Mutating a minibinder against the RNA helicase RhlE

The binder covers two largely hydrophobic strands of its target, along with the neighboring helices and loops. That target is the ATP-dependent RNA helicase RhlE from Pseudomonadota, possibly just one domain of it. All structures and outcomes here are computed, and none has been measured experimentally.

Target sequence: MNFAKLGLIEPLLRTLQQLDYTTPTPVQAKAIPAVLAGRDLMAAAQTGTGKTAGFALPVLQRLALEGEKVASNSIRALVLVPTRELAEQVHNNVREYAEHLPLSTYAVYGGVSINPQMMRLRRGVDLLVATPGRLLDLFRQNAVKFNQVQTLVLDEADRMLDLGFAEEPAIGVRRAAPQAPDAVVFCHVL

Starting binder sequence: MKKKLQIIIFVDSDDEEFLEKIAEIIDRINEAGFDISITIILNASPENEEKLTKLLLKLIEKYR

Computed backbone of the complex, before any changes:
């Protein structure tokens, strides 16, 4: 089993070779084909390294091959993670994987100034990694739009739910804006 | 007429209580009218793998 047999395109395979990734982990071997095909899949695998590659590689491929150019303040894929540390780690990996793709990536999280994040989002981002609290703040300020989102990744979903994302009062705009119902859904999930 | 959304969920726990939390997430997304494709990857022990996979597949069929 190798990465080429999982259906990955050459720019991704080139990056994997440069990173010395030779054999997919069980998680990668199960997740990559399923995500590429858009199939409903339930798979269990024991914990191991490389779960970020399991979603990032096929998501990046689909973004490179499909969909429209990202618009101002818009994103095409959203990766939700529970913590700032994980957001940085996931985004660093995603940047490495996307080295040879014409895609933009970015990470947003709390504990730092929001203004640089708002400025970067003005150009649009193909894949955004975010913690839920900061993402909601950006949405409330109209700095991010979800109308182009075609892929949502919930990494460590159980941990995000256990951390308690109680931002319901701030989602009240959903009733008044039919052109923004997708944005309300993403905020409500948290 | 529905917008398509691919959802990919990674879970680090093999706790069955997590299935209820996943179902709530999917219900909220489905209420917004998306045409959903779901991929779930569980960190499950071999003993729990088949049981949890079957339960999650039943959950997904609810949205087809």
């Amino acid at each position: 089993m190798n990465f080429a047999k999982l259906g990955l395109i050459e720019p991704l395979l080139r990056t994997l070779q440069q990173l010395d990734y030779t054999t997919p982990t069980p998680v990668q071997a199960k997740a990559i084909p399923a995500v590429l095909a858009g199939r409903d899949l339930m798979a269990a695998a024991q914990t191991g390294t490389g779960k970020t590659a399991g979603f990032a590689l096929p998501v990046l491929q689909r973004l490179a091959l499909e969909g429209e150019k990202v618009a101002s303040n818009s994103i095409r894929a959203l990766v939700l993670v529970p913590t700032r540390e994980l957001a940085e780690q996931v985004h660093n990996n995603v940047r490495e994987y996307a080295e040879h793709l014409p895609l933009s990536t970015y990470a947003v999280y709390g504990g730092v100034s929001i203004n640089p994040q708002m400025m970067r989002l003005r150009r649009g981002v193909d894949l955004l990694v975010a913690t839920p609290g900061r993402l909601l703040d950006l949405f409330r300020q109209n700095a991010v739009k979800f109308n182009q989102v075609q892929t949502l990744v919930l990494d460590e979903a159980d941990r995000m739910l256990d951390l308690g994302f109680a931002e319901e009062p701030a989602i009240g705009v959903r009733r008044a804006a039919p052109q923004a119902p997708d944005a309300v859904v993403f905020c409500h999930v948290l | 007429m529905k917008k398509k959304l691919q959802i990919i969920i990674f879970v680090d726990s093999d706790d069955e209580e997590f299935l209820e939390k996943i179902a709530e997430i999917i219900d909220r997304i489905n209420e917004a009218g998306f045409d959903i494709s779901i991929t779930i990857i569980l960190n499950a022990s071999p003993e729990n793998e088949e049981k949890l996979t079957k339960l999650l597949l039943k959950l997904i069929e609810k949205y087809r």

The 64-residue binder has two strands and two helices. Its first strand pairs through the backbone with the target segment from Q150 to A157, and its second with target L41 to A45. Mutations always refer to the binder. Each mutant is made from the incumbent, the best design so far, and compared with it.

1. I40V shortens a second-strand residue that rests against target M42 and pairs with target L41 and A43. Predicted affinity decreases. The valine only grazes M42, the backbone pairing at this position disappears, and the binder settles differently. Isoleucine's extra carbon probably helps keep the strand seated.

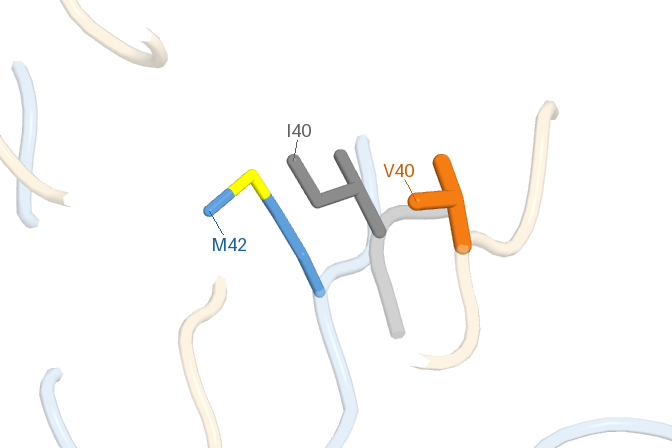
I40V near target M42, with the old binder overlaid on the new pose (old side chain gray, new one orange, target residues blue). These views use one predicted model apiece and draw its polar contacts as dashes; the text goes by what most predictions agree on, which may be fewer bonds.

2. This mutant combines I9M, F34M and L42W. In the first strand, I9 touches target L154; F34, in a loop, lies against target D182 and V185; and L42, in the second strand, pairs with target A43 and A45. The set is computed to be unfavorable. M9 keeps its contact and W42 adds target M42, but M34 loses V185 and hardly reaches D182. Giving up the ring at 34 may matter, although no mutation is isolated.

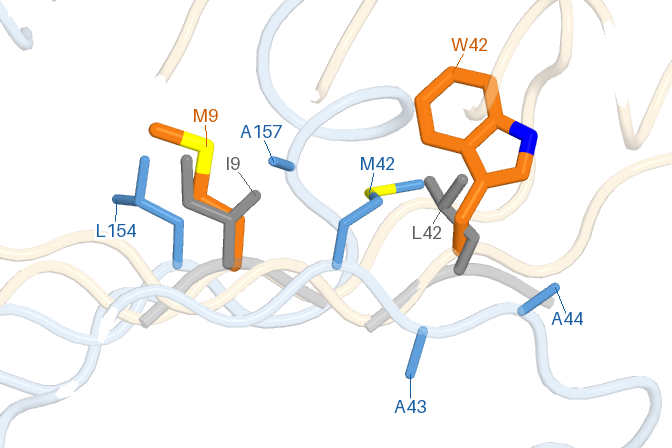
L42W and I9M with target M42, A43, A44, L154 and A157.

3. Next come Q6E, I8N and D12Y. On the target, Q6 hydrogen-bonds to R62 and the V35 backbone, I8 nestles against V35 and V153, and D12 forms a salt bridge with K51. Predicted binding is sharply reduced. No reliable placement emerges, so there are no new contacts to read. Putting polar asparagine into a hydrophobic patch is one plausible cause.

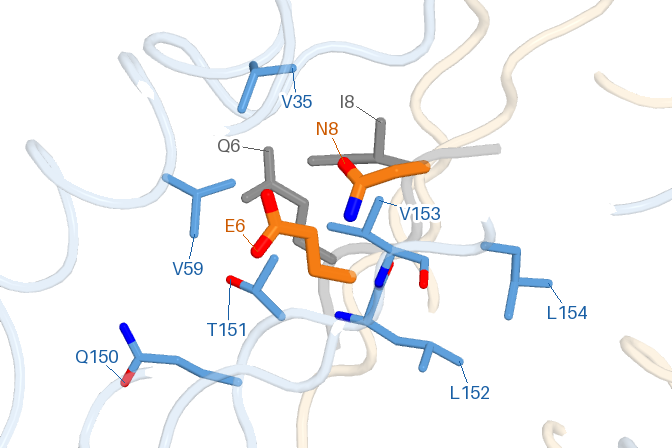
Q6E and I8N overlaid on the earlier design's pose, near target V35, V59, L152 and V153.

4. L42I moves the branch point of a residue whose contacts are backbone bonds to target A43 and A45. The mutation is predicted to be helpful, and this mutant becomes the incumbent. I42 keeps those bonds and touches target A44, while binder I38 gains target M42. Beta-branched residues suit strands, which may let this one lie more snugly.

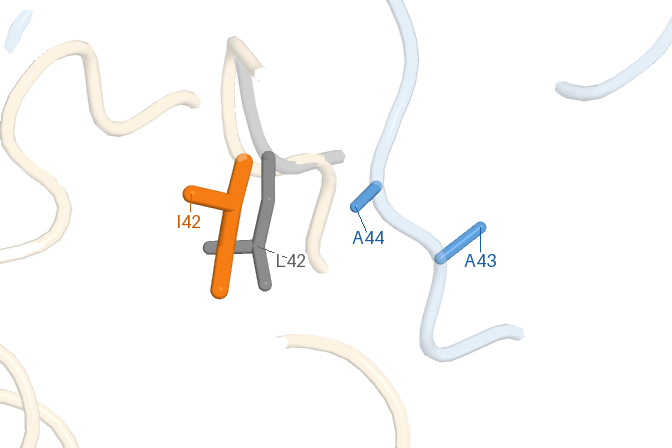
L42I beside target A43 and A44.

5. Q6N shortens the first-strand glutamine, which now hydrogen-bonds to the target's V35 backbone, touches T151 and pairs with Q150 and L152. The calculation disfavors it. Asparagine keeps everything but the bond to V35. An amide held closer to the strand may fit awkwardly, though the contacts do not settle the cause.

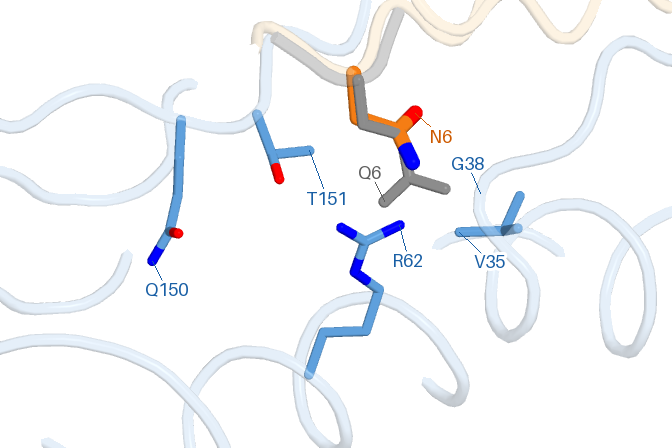
Q6N among target V35, R62, Q150 and T151.

6. V11Y, I42F and N43F introduce aromatic rings. V11 touches target D158, I42 pairs with target A43 and A45, and N43 hydrogen-bonds to the target's T47 backbone. Predicted affinity decreases steeply. The binder rearranges: Y11 takes over the pairing with A43 and A45, F42 has no lasting contact, and F43 moves toward target P26, V27 and K30. Together, the rings seem too bulky for the original arrangement.

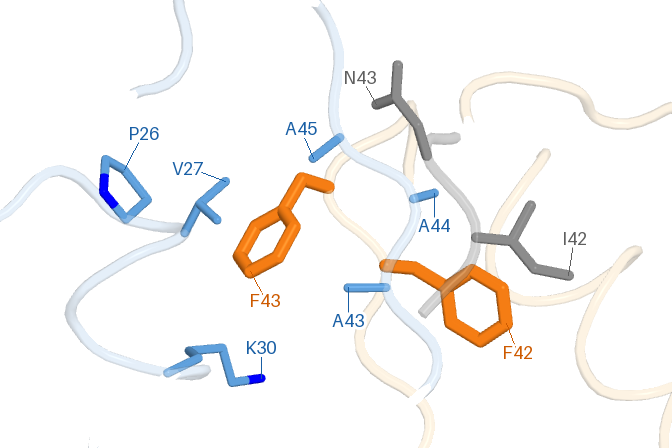
N43F and I42F near target P26, V27, K30 and A44, with the old binder overlaid on the new pose.

7. This mutant carries F34Y, T39V and the reversion I42L. In the incumbent, F34 has no persistent partner, T39 touches target V35 and L41, and I42 lies along target A43 to A45. Predicted binding is improved, and all three are carried forward. Y34 hydrogen-bonds to target D182 and touches V185, V39 stays against L41, and L42 matches isoleucine's contacts. The hydroxyl may anchor the loop, and valine may suit its nonpolar neighbor better, but the credit cannot be divided.

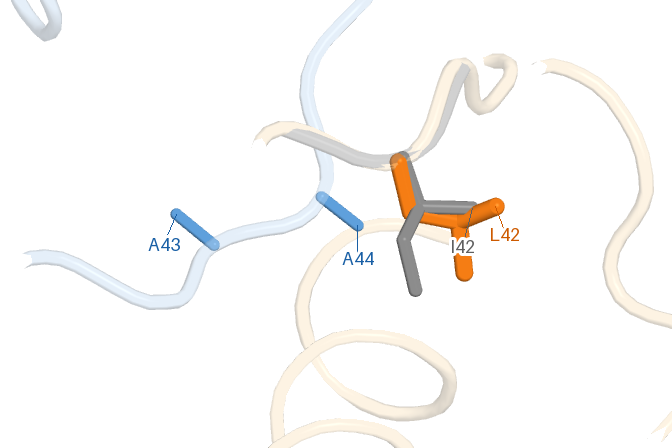
I42L beside target A43 and A44.

8. F18T replaces a first-helix ring that leans on target D158 and D162. The change is computed to be favorable and joins the incumbent. Threonine touches only D158, and elsewhere binder I8 gains target F55. A small polar side chain is probably a better neighbor for carboxylates than a large hydrophobic ring.

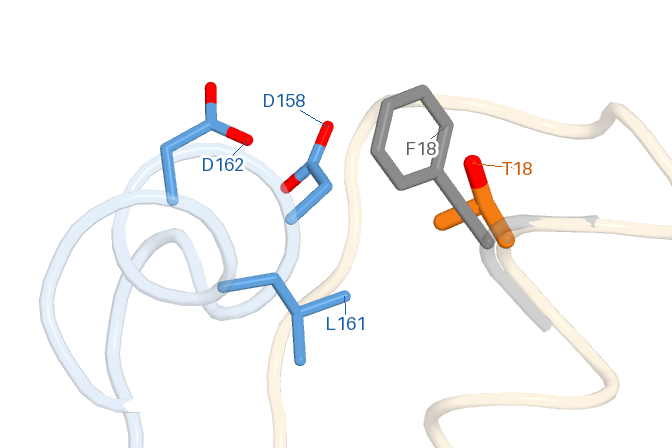
F18T near target D158, L161 and D162.

9. Q6N is now combined with D12K and I38L. Q6 hydrogen-bonds to target V35 and R62, D12 sits in a loop near the like charges of target E156 and D158, and I38, in the second strand, touches target M42. The combination is predicted to be harmful. K12 lies against E156, N6 keeps R62 but loses V35, and L38 loses M42. Q6N was unfavorable alone and may contribute here too.

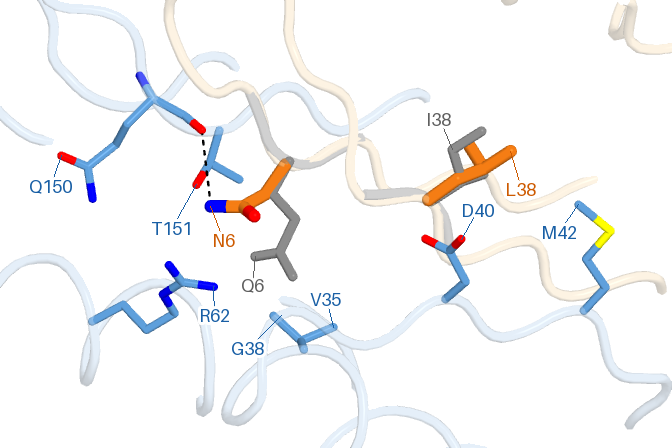
Q6N and I38L with target V35, D40, M42, R62 and T151.

10. K3S, D12E and I41T are made together. K3 hydrogen-bonds to the target's N147 backbone, D12 to its D158 backbone, and I41, in the second strand, touches target V27. The calculation strongly disfavors this mutant. The binder changes position, S3 has no regular partner, T41 merely brushes target M42, and E12 remains near the like charge of E156. Losing the holds at 3 and 41 could unseat the strands, but neither is tested alone.

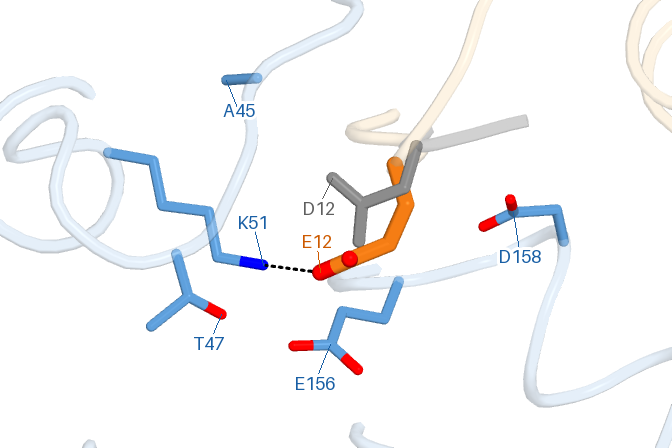
D12E near target K51, E156 and D158.

11. D12K by itself reverses the charge beside target E156 and D158, where the aspartate also makes a backbone hydrogen bond. Predicted affinity decreases. Lysine keeps that bond and touches E156 without forming a salt bridge, while binder I38 and L42 lose contact with target M42 and A44, respectively. Target K51 is also nearby, so this site may be less welcoming to positive charge than its acids suggest.

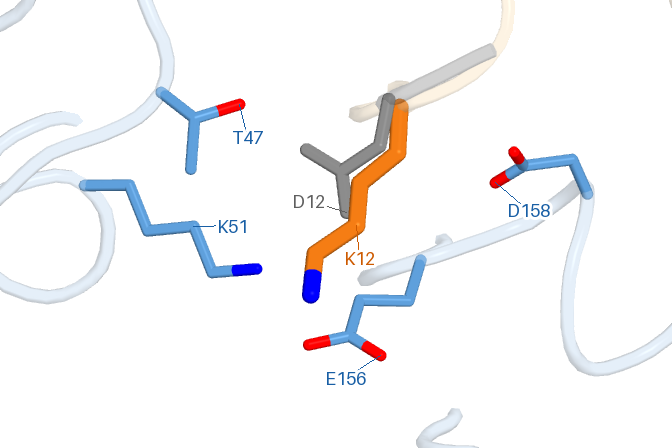
D12K near target T47, K51, E156 and D158.

12. Here Q6N accompanies F10N and N43V. Q6 bonds to target V35 and R62, the first-strand F10 rests against target K51 and F55, and N43 hydrogen-bonds to both the side chain and backbone of target T47. The result is computed to be highly unfavorable. N6 retains only backbone pairing, N10 turns to target D155, and V43 touches T47 without bonding to it. Weakening both strands at once probably explains the size of the drop.

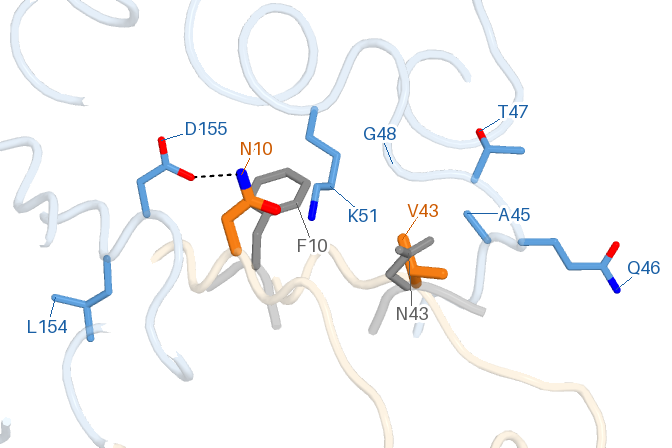
F10N and N43V with target T47, K51, L154 and D155.

13. F10N alone removes the ring lying against target K51 and F55. Predicted binding is reduced, though less than in the previous mutant. Asparagine preserves the backbone pairing and hydrogen-bonds to target D155. That bond apparently cannot repay the loss of nonpolar contact with an aromatic ring and a lysine's hydrocarbon stem.

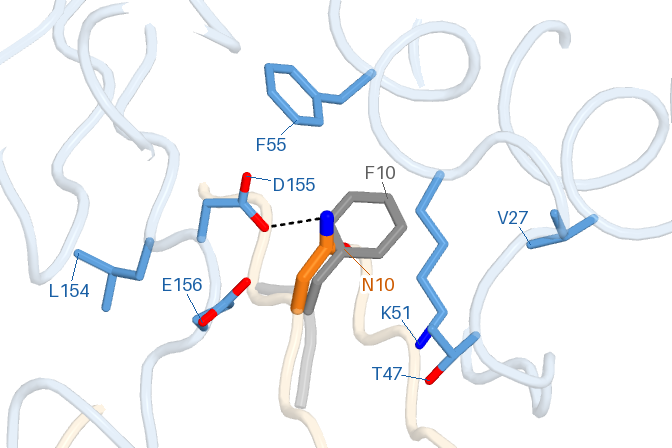
F10N among target K51, F55, L154 and D155.

14. Q6G deletes the side chain that bonds to target V35 and R62. It is predicted to be harmless, with about the same result as the incumbent, which stays in place. Glycine keeps only the backbone pairing with target Q150 and L152. Glutamine's side-chain bonds thus seem dispensable, and asparagine's earlier penalty more likely reflects its own fit than a missing bond.

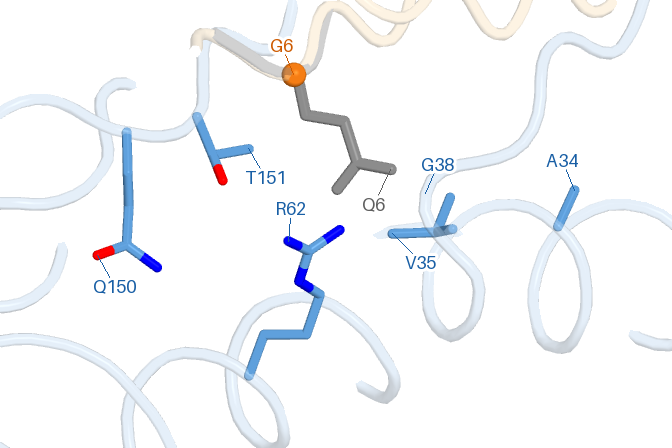
Q6G near target V35, R62, Q150 and T151.

15. S37T adds a methyl group to a second-strand residue touching target G38. The mutation is predicted to be harmful. Threonine still touches G38, but farther along the chain, binder A44 loses its backbone pairing with target A45 and Q46. The local contacts do not explain the result.

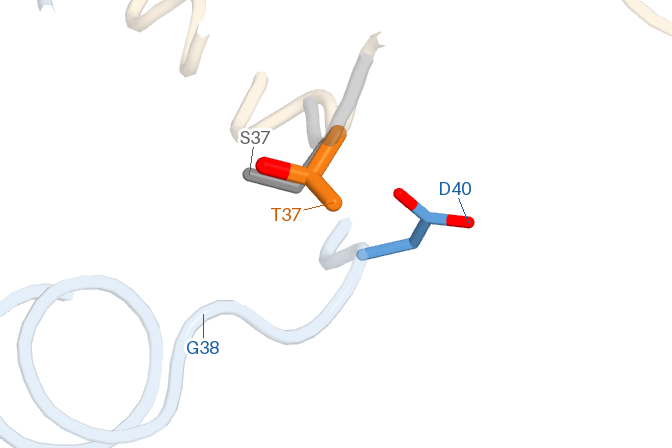
S37T beside target G38 and D40.

16. N43E puts a longer, charged side chain at the end of the second strand, where asparagine hydrogen-bonds to target T47. Predicted affinity falls substantially. Glutamate leaves T47 for target V27, the binder is displaced, and binder I8 and I9 lose target F55 and L154, respectively. Asparagine's amide can donate as well as accept hydrogen bonds, which probably suits the T47 loop in a way a carboxylate cannot.

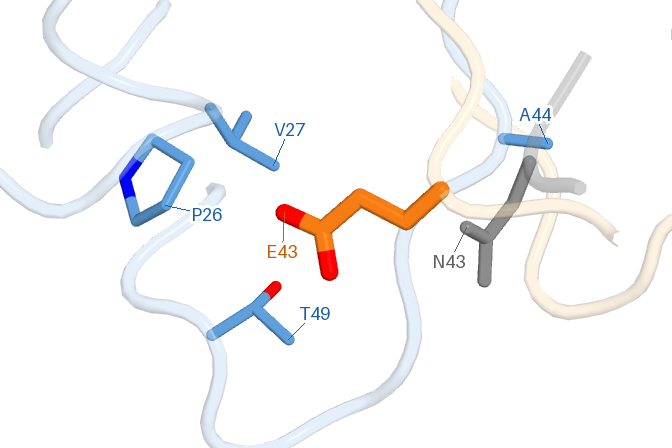
N43E near target P26, V27, A44 and T49, with the old binder overlaid on the new pose.

17. This mutant joins Q6N, I38L and N43V, at residues that contact target V35 and R62, M42, and T47, respectively. Predicted binding is greatly reduced. In an altered arrangement, N6 bonds to target R39, D40 and R62, L38 loses its backbone bonds, and V43 moves to target V27. Losing the T47 bonds is a likely contributor, since every replacement of N43 accompanies a large drop.

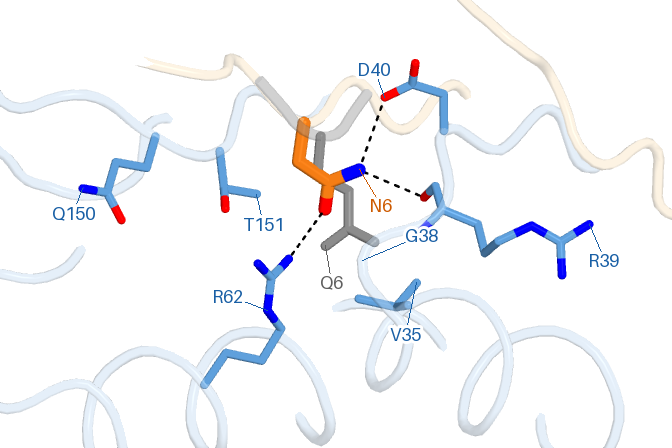
Q6N among target V35, R39, D40 and R62.

The best design overall is mutant 8, which differs from the start by F18T, F34Y and T39V, with leucine restored at 42. Its predicted binding is greatly improved over the start, and its interface is modelled with confidence.

Final binder sequence: MKKKLQIIIFVDSDDEETLEKIAEIIDRINEAGYDISIVIILNASPENEEKLTKLLLKLIEKYR

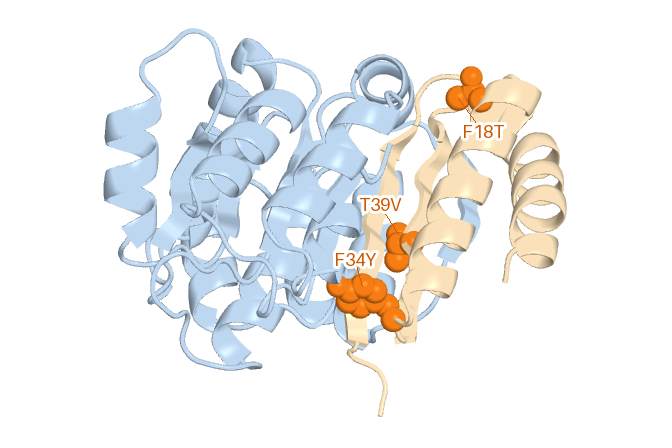
The final complex, with the target pale blue, the binder pale orange and the side chains that differ from the start shown as orange spheres.

For this target, the predictions favor a binder whose two strands pair with the target's backbone and cover its hydrophobic surface. The clearest side-chain preferences are phenylalanine at binder position 10, against target K51 and F55; isoleucine at 40, against target M42; and asparagine at 43, bonded to target T47. Nonpolar residues at 8, 38, 39 and 41 also look suitable, although they are only changed in combinations, and either leucine or isoleucine serves at 42.

Around the strands, the predictions favor small, polar threonine at 18, beside target D158. Tyrosine at 34 belongs to a favorable set and ends up against target V185 and F186, without retaining its bond to D182. Position 6 accepts glutamine or glycine, so its backbone pairing seems to matter most. The calculations argue against asparagine at 6, lysine at 12, threonine at 37, several bulky additions at once, and trading the ring at 10 for a hydrogen bond.